A tryptophan, followed a few residues later by a pair of tyrosines, marked the binding site on the target, a bacteriocin immunity protein from Dialister. All structures here were predicted, and every change in binding was computed from them rather than measured.

Target sequence: MDSGMYTEREMQCVKEGMGAVRSVLSGTDTEAKRRLLFYLDWYMDPYYKQDISGIKNDLKEILEKVAVSPEEEDIIDEALHLLEGYTDPPYPILAAYWGNLSEKHKPKALYLLQGAG

Starting minibinder, 94 residues: NRELRKLKNRAKRKNKYLARMIAAEDGVKAEQVIQLIGAIAPVIEQLIELAKKEGDEEMLEIALEIKEEFEKLKKEAEKKVAELKKKEAAEKKQ

The predicted pose of the binder on its target:
Amino acid sequence: MDSGMYTEREMQCVKEGMGAVRSVLSGTDTEAKRRLLFYLDWYMDPYYKQDISGIKNDLKEILEKVAVSPEEEDIIDEALHLLEGYTDPPYPILAAYWGNLSEKHKPKALYLLQGAG
Amino acid sequence: NRELRKLKNRAKRKNKYLARMIAAEDGVKAEQVIQLIGAIAPVIEQLIELAKKEGDEEMLEIALEIKEEFEKLKKEAEKKVAELKKKEAAEKKQ
């Protein structure tokens, strides 16, 4: 399992911990963000049986922060997709800052916030 | 239905990633492609089964389109796996 379309760097980043993940996703390297978010769709999928129980809340919080940040449109879109696919309510950061999202992304944010049903 | 939407989102996104792996010229291992093929099939099956159970004919139609796309991708991915296995065997000799 040494490398893939996401590179060894993304796998190592997650292995180093959530501080490293947060650093990449809050940094300035847009392509690194895209590759890491692509890897997370692999990493967070329950089919692959990764034990993420110890970092689950951290990942959710990080993805919420990305979604409400001034990021490129596709990066925000990817964060929202990961939240929808692999996480569950509540979303307190999204709730506090969903107004920052563009009109394109507000409908999915509202769906996530109402998803407690 | 929230579960239907989750399953649809996962299946569509995984098809997109499979397409990216097929197109990639470097950095993909045969095992990763094999594992992804194996992950997509049960998600699509669950989506179809749940859509039928809920009587959601619109979602069932979407699910069948996703399945058709997956079957096309799977054929290409199997060719890619064969190519990757040859490359990996050659690299082991080094």

The binder met the target with two helices. The first presented arginines and lysines to the target's acidic D41, D45, E78, E84 and D88, while the second lay against its aromatic W42, Y47 and Y48. Each candidate was made from the best design so far and compared with it.

The first candidate, K29E, reversed the charge of a binder loop residue that had no lasting contact with the target. It scored level with the starting design and was not kept. The glutamate made no steady contact either, so its charge was probably too remote to matter.

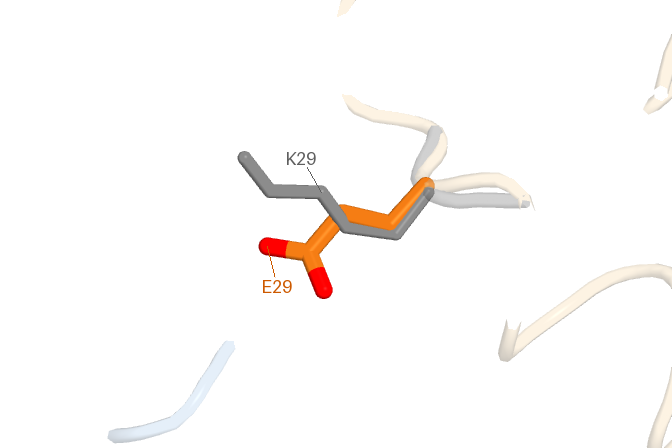
K29E, with the old binder overlaid on the new pose, the old side chain gray and the new one orange; target residues, blue in close-ups, are too distant to appear. In every panel, a dashed line is a polar contact in that particular model; the text counts only contacts that most of the models share.

R5Y replaced a first-helix arginine that rested on the target's E84 and Y111, forming a salt bridge with E84 near the like charge of K108. Predicted binding was about the same. The tyrosine touched only Y111; losing the salt bridge may have been offset by relief from repulsion.

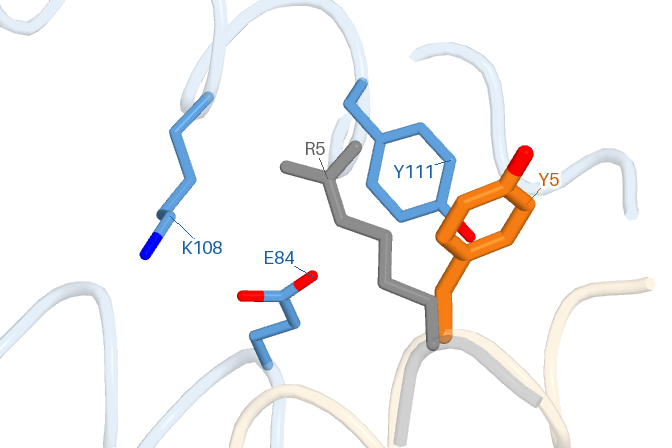
R5Y beside the target's E84, K108 and Y111.

V28L lengthened a loop residue that leaned on the target's M5. The candidate scored alongside the start. The leucine found no stable partner, and binder R20 also lost touch with M5, suggesting that these contacts contributed little.

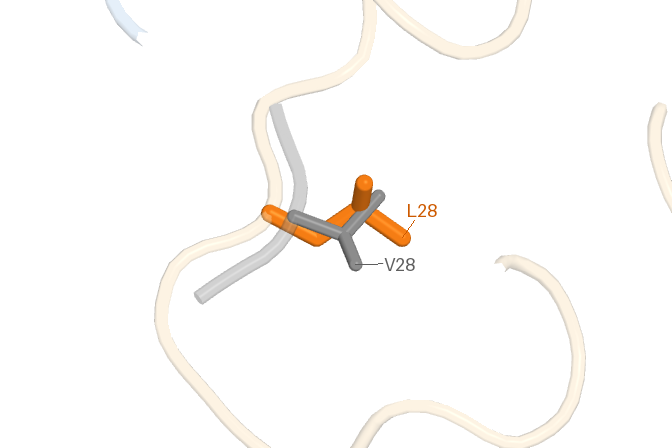
V28L, with the old binder overlaid on the new pose and no target residue near enough to draw.

R5L put an aliphatic side chain in place of the arginine that paired with the target's E84 and lay against Y111. Again, predicted binding hardly moved. Leucine retained only the Y111 contact, so the salt bridge appeared dispensable.

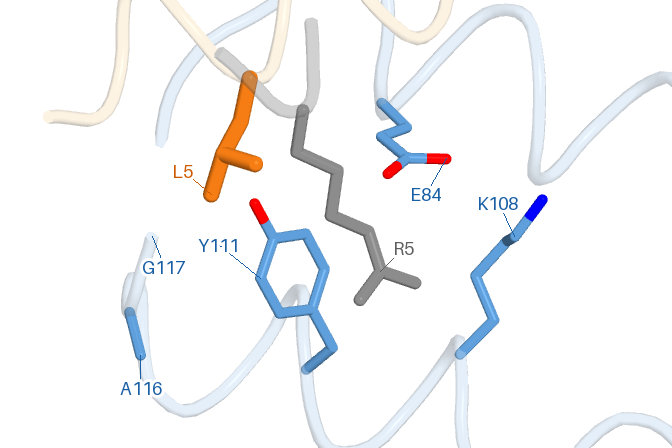
R5L with the target's E84, K108, Y111, A116 and G117.

On the second helix, A39V enlarged an alanine nestled against the target's Y47 and Y48. It scored about even with the start, which remained the best design so far. Valine touched Y48 alone, binder G38 lost its backbone hydrogen bond to Y47, and binder K6 gained contact with the target's G85. A little extra bulk seemed tolerable but brought no benefit.

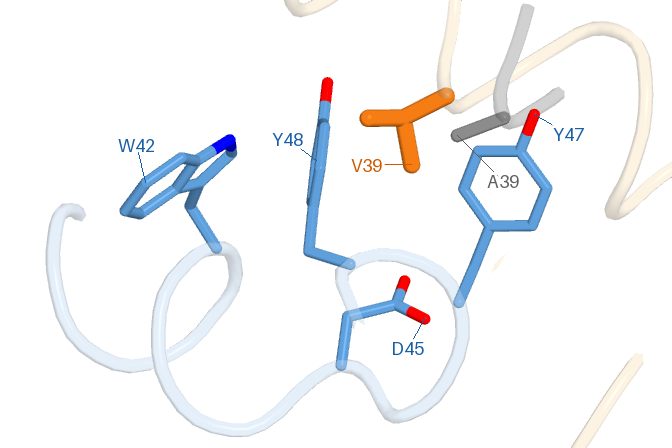
A39V among the target's W42, D45, Y47 and Y48.

P42W exchanged a second-helix proline, which only grazed the target's Y47, for tryptophan. This candidate was predicted to bind far more tightly and became the best design so far. The new ring packed against Y47. Binder R10 traded its salt bridge with the target's D45 for a hydrogen bond to the G85 backbone, binder G38 lost its bond to Y47, and binder R13 came near the target's positive K108. Covering the tyrosine with a broad aromatic surface probably helped, and removing a proline may also have steadied the helix.

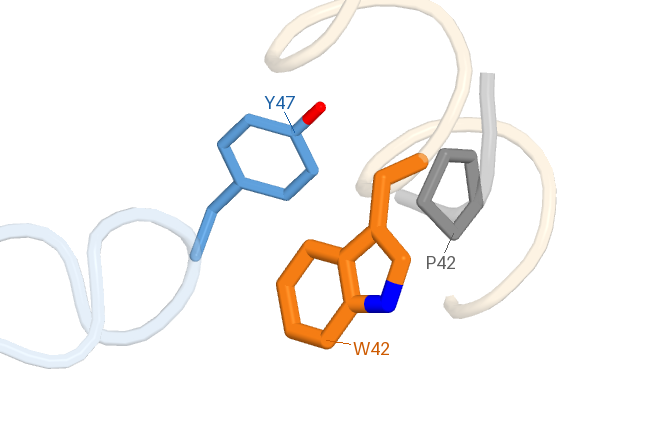
P42W next to the target's Y47.

With P42W carried forward, Y17N shortened a first-helix tyrosine that lay on the target's F38 and D41 and hydrogen-bonded to E78. The score was essentially unchanged. Asparagine kept only the F38 contact, and binder R13 no longer sat near the target's K108. A small polar residue could apparently stand in for the ring.

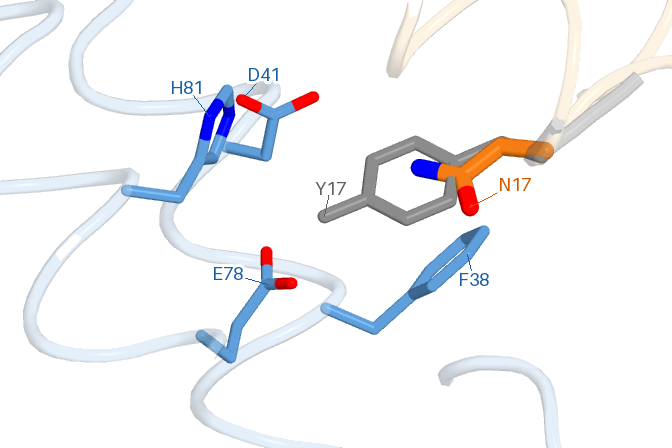
Y17N with the target's F38, D41, E78 and H81.

Q35E placed a charge on the second helix, where glutamine hydrogen-bonded to the target's W42 and met Y48 through both packing and a backbone hydrogen bond. It scored on a par with the best design so far. Only the backbone bond remained, which suggested that the glutamine side chain added little.

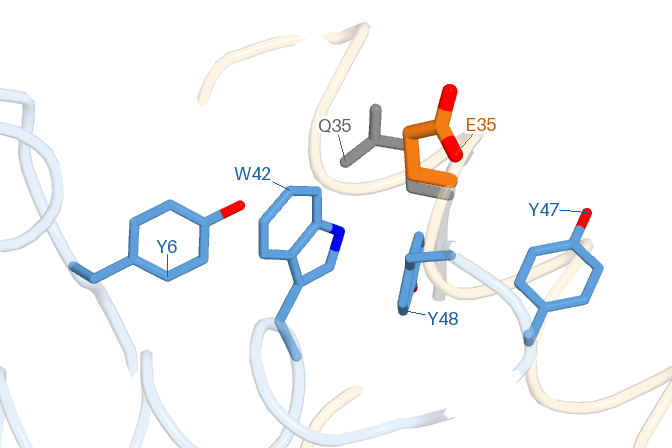
Q35E near the target's Y6, W42, Y47 and Y48.

A39Y introduced an aromatic ring where alanine sat against the target's Y47 and Y48. The candidate was predicted to bind far more weakly. The tyrosine touched the target's D45 and Y47 and hydrogen-bonded to D45, but neither it nor binder Q35 held Y48, and binder Q32 left the target's Y6. Despite some added contacts along the first helix, the ring was probably too large for a space that had accepted valine, and displaced the second helix.

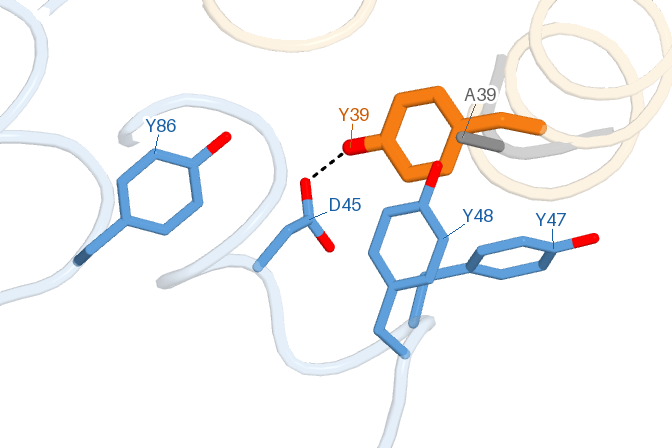
A39Y with the target's D45, Y47, Y48 and Y86.

R10W replaced a first-helix arginine that hydrogen-bonded to the backbone of the target's G85 and rested on Y86. It scored far below the best design so far. Tryptophan packed against the target's D45, P46 and Y86 and hydrogen-bonded to Y86, but the G85 bond was gone, as was the bond from binder K6 to the target's T87 backbone. Extra packing apparently could not replace a positive hydrogen-bond donor on this acidic surface.

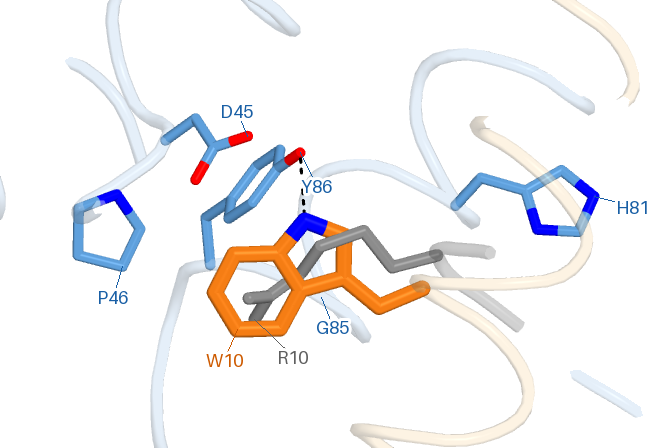
R10W among the target's D45, P46, H81, G85 and Y86.

R10A cut the same arginine, with its hold on the target's G85 and Y86, back to a methyl group. Binding was predicted to be much weaker. Alanine made no lasting contact, and binder Q35 lost its backbone bond to the target's Y48, although binder G27 gained one to M5. Since both a large and a small replacement fared badly, the likely cause was the loss of the arginine's own charge and hydrogen bonding.

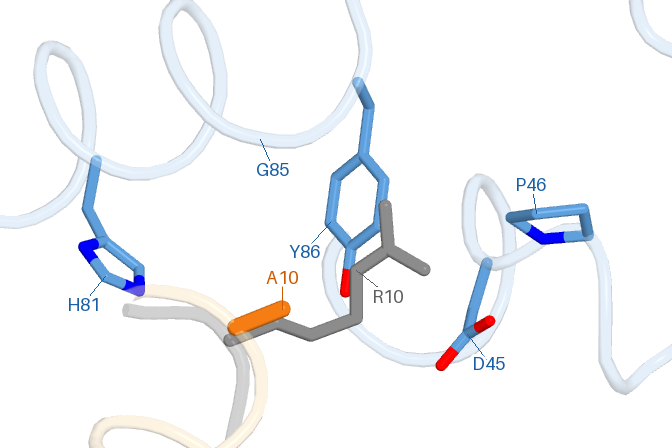
R10A facing the target's D45, P46, H81, G85 and Y86.

Q35D put a short acid in place of the glutamine that contacted the target's W42 and Y48. The score barely shifted, leaving P42W the only mutation retained. Like glutamate, aspartate preserved just the backbone hydrogen bond to Y48, an interaction that seemed indifferent to these side-chain changes.

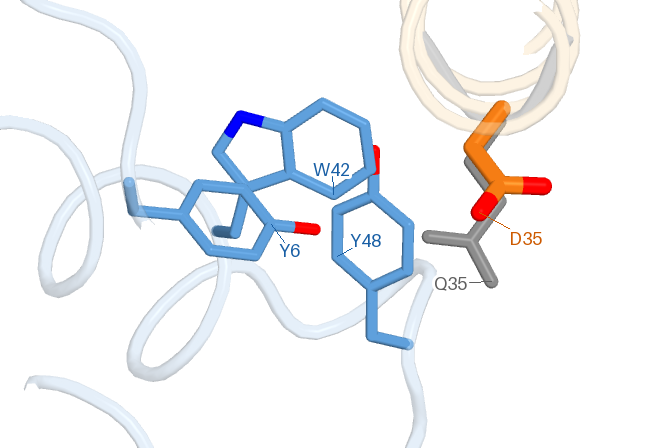
Q35D beside the target's Y6, W42 and Y48.

K6R altered a first-helix lysine that touched the target's E84, hydrogen-bonded to the T87 backbone and formed a salt bridge with D88. It scored above the best design so far and was carried forward. Arginine kept the salt bridge, lay against G85 and hydrogen-bonded to the backbones of E84, G85 and T87, while binder R5 gained packing against E84. The broad guanidinium group probably suited this run of carbonyls at the end of a target helix better than lysine's compact amine.

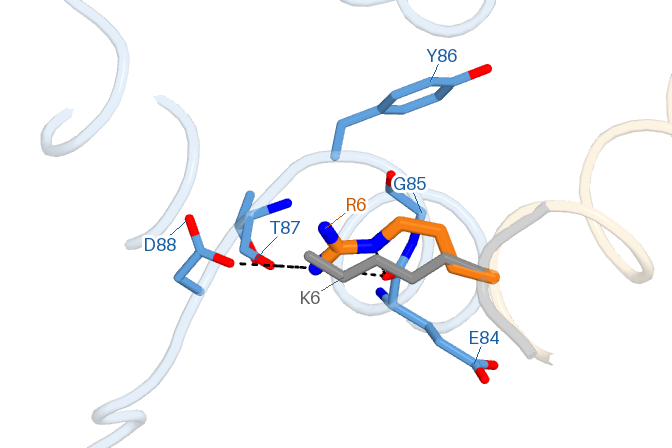
K6R along the target's E84, G85, Y86, T87 and D88.

In the K6R/P42W design, Y17L replaced the tyrosine that rested on the target's F38 and D41 and bonded to E78. This candidate was predicted to bind far more weakly. Leucine contacted the target's M5 and F38 but neither acid. Binder K14 lost its salt bridge to D41 and binder M21 left F38, although binder R13 gained a hydrogen bond to the target's H81. Because asparagine had been tolerated, the likelier problem was a purely nonpolar group beside the acids, rather than the missing ring.

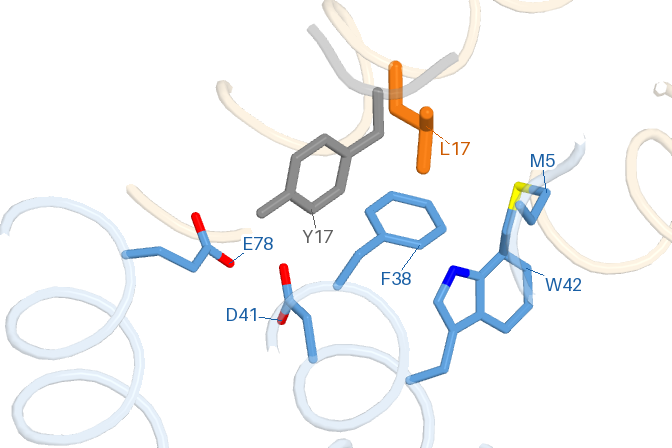
Y17L with the target's M5, F38, D41, W42 and E78.

Y17K swapped that tyrosine, again in contact with the target's F38, D41 and E78, for a flexible, positive side chain. It was predicted to bind more tightly, making K6R/Y17K/P42W the best design so far. Lysine still lay on F38 and now formed salt bridges with D41 and E78, while binder R5 lost its packing against the target's E84. A hydrocarbon stem with a charged tip plausibly matched this patch, where a ring adjoined two acids.

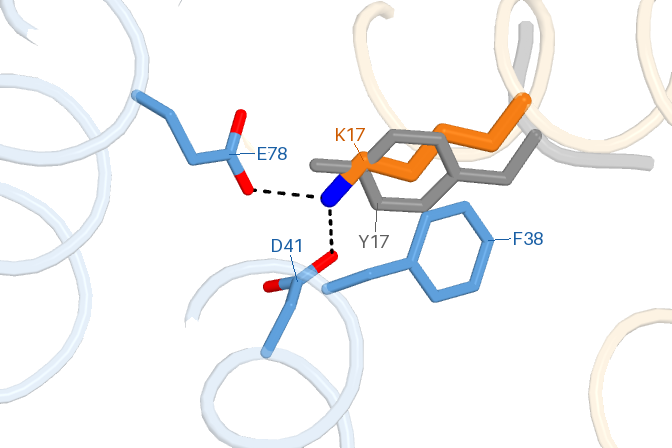
Y17K with the target's F38, D41 and E78.

R5H replaced the arginine that still paired with the target's E84 and leaned on Y111. It scored about the same as the best design so far. Histidine merely brushed those residues, further evidence that this position bore little of the interface.

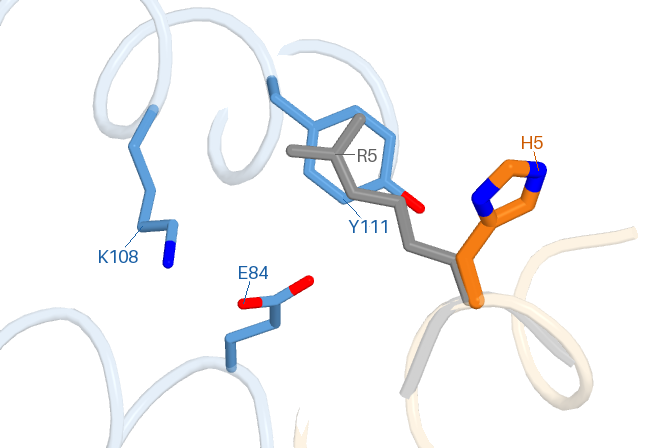
R5H near the target's E84, K108 and Y111.

A39L put a longer hydrophobic side chain where alanine met the target's Y47 and Y48. The candidate scored below the best design so far. Leucine kept both tyrosines and reached the target's D45, but binder R6 no longer packed against the target's G85, and binder R10 exchanged its G85 hydrogen bond for a salt bridge to D45. The added bulk probably disturbed the neighbouring helix, consistent with a penalty that grew with size beyond valine.

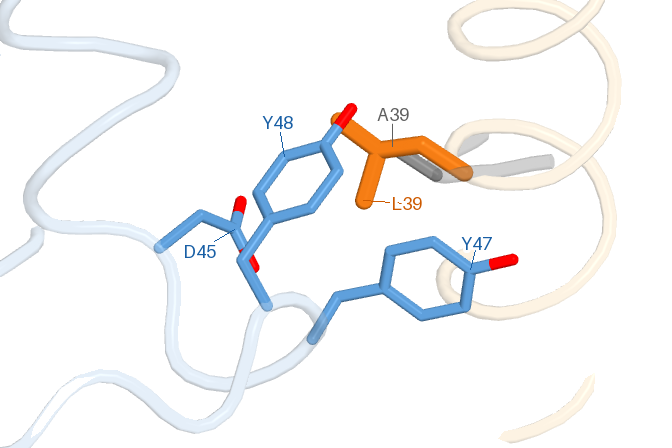
A39L against the target's D45, Y47 and Y48.

R5Y was then made in the triple mutant, removing the arginine's salt bridge to the target's E84 beside Y111. Predicted binding held steady. This time tyrosine lay against both E84 and Y111, but that packing seemed worth no more than the arginine's contacts.

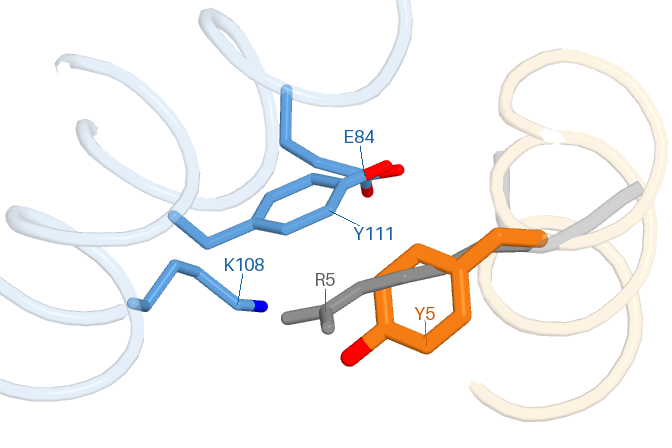
R5Y with the target's E84, K108 and Y111.

R5L was also tried in this background, where the arginine engaged the target's E84 and Y111. It scored level with the best design so far and was not adopted. Leucine touched only Y111, again suggesting that the position had no strong preference.

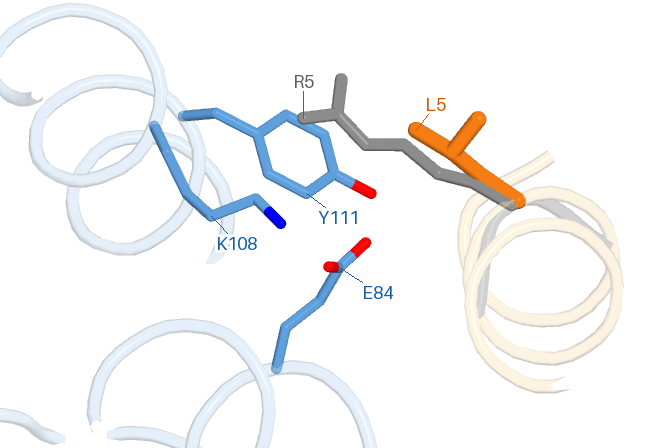
R5L beside the target's E84, K108 and Y111.

The best design overall was K6R/Y17K/P42W. It was predicted to bind far more tightly than the start, and its interface was modelled with confidence.

Final sequence: NRELRRLKNRAKRKNKKLARMIAAEDGVKAEQVIQLIGAIAWVIEQLIELAKKEGDEEMLEIALEIKEEFEKLKKEAEKKVAELKKKEAAEKKQ

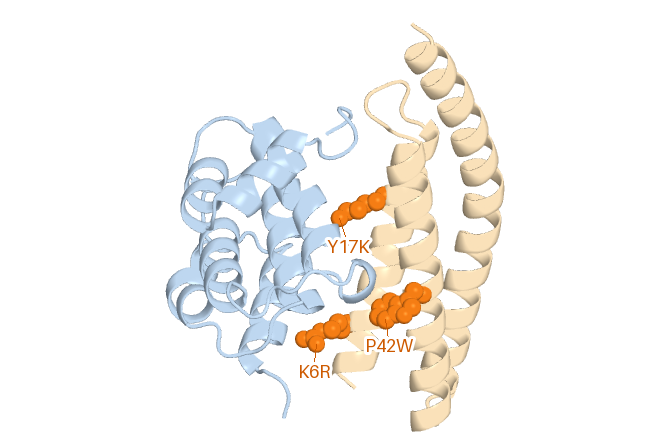
The whole final complex, with the target pale blue, the binder pale orange and the K6R/Y17K/P42W side chains as orange spheres.

The predictions favored a binder with long, positive side chains on one helix and a close fit to the target's tyrosines on the other. On the first helix, that meant arginines at positions 6 and 10, bonding to the target's backbone around G85, and lysine at 17, lying across the target's F38 to reach D41 and E78. Binder R13 and K14 also formed salt bridges, though neither was varied. On the second helix, the predictions favored tryptophan at 42, against the target's P46 and Y47, and a small residue such as alanine at 39, against Y47 and Y48.

Binder positions 5, 28, 29 and 35 accepted the replacements tried without appreciable gain or loss. The changes to avoid, as modelled, were removing the arginine at 10, placing nonpolar leucine at 17 and exceeding the size of valine at 39, even when the new side chain made contacts of its own.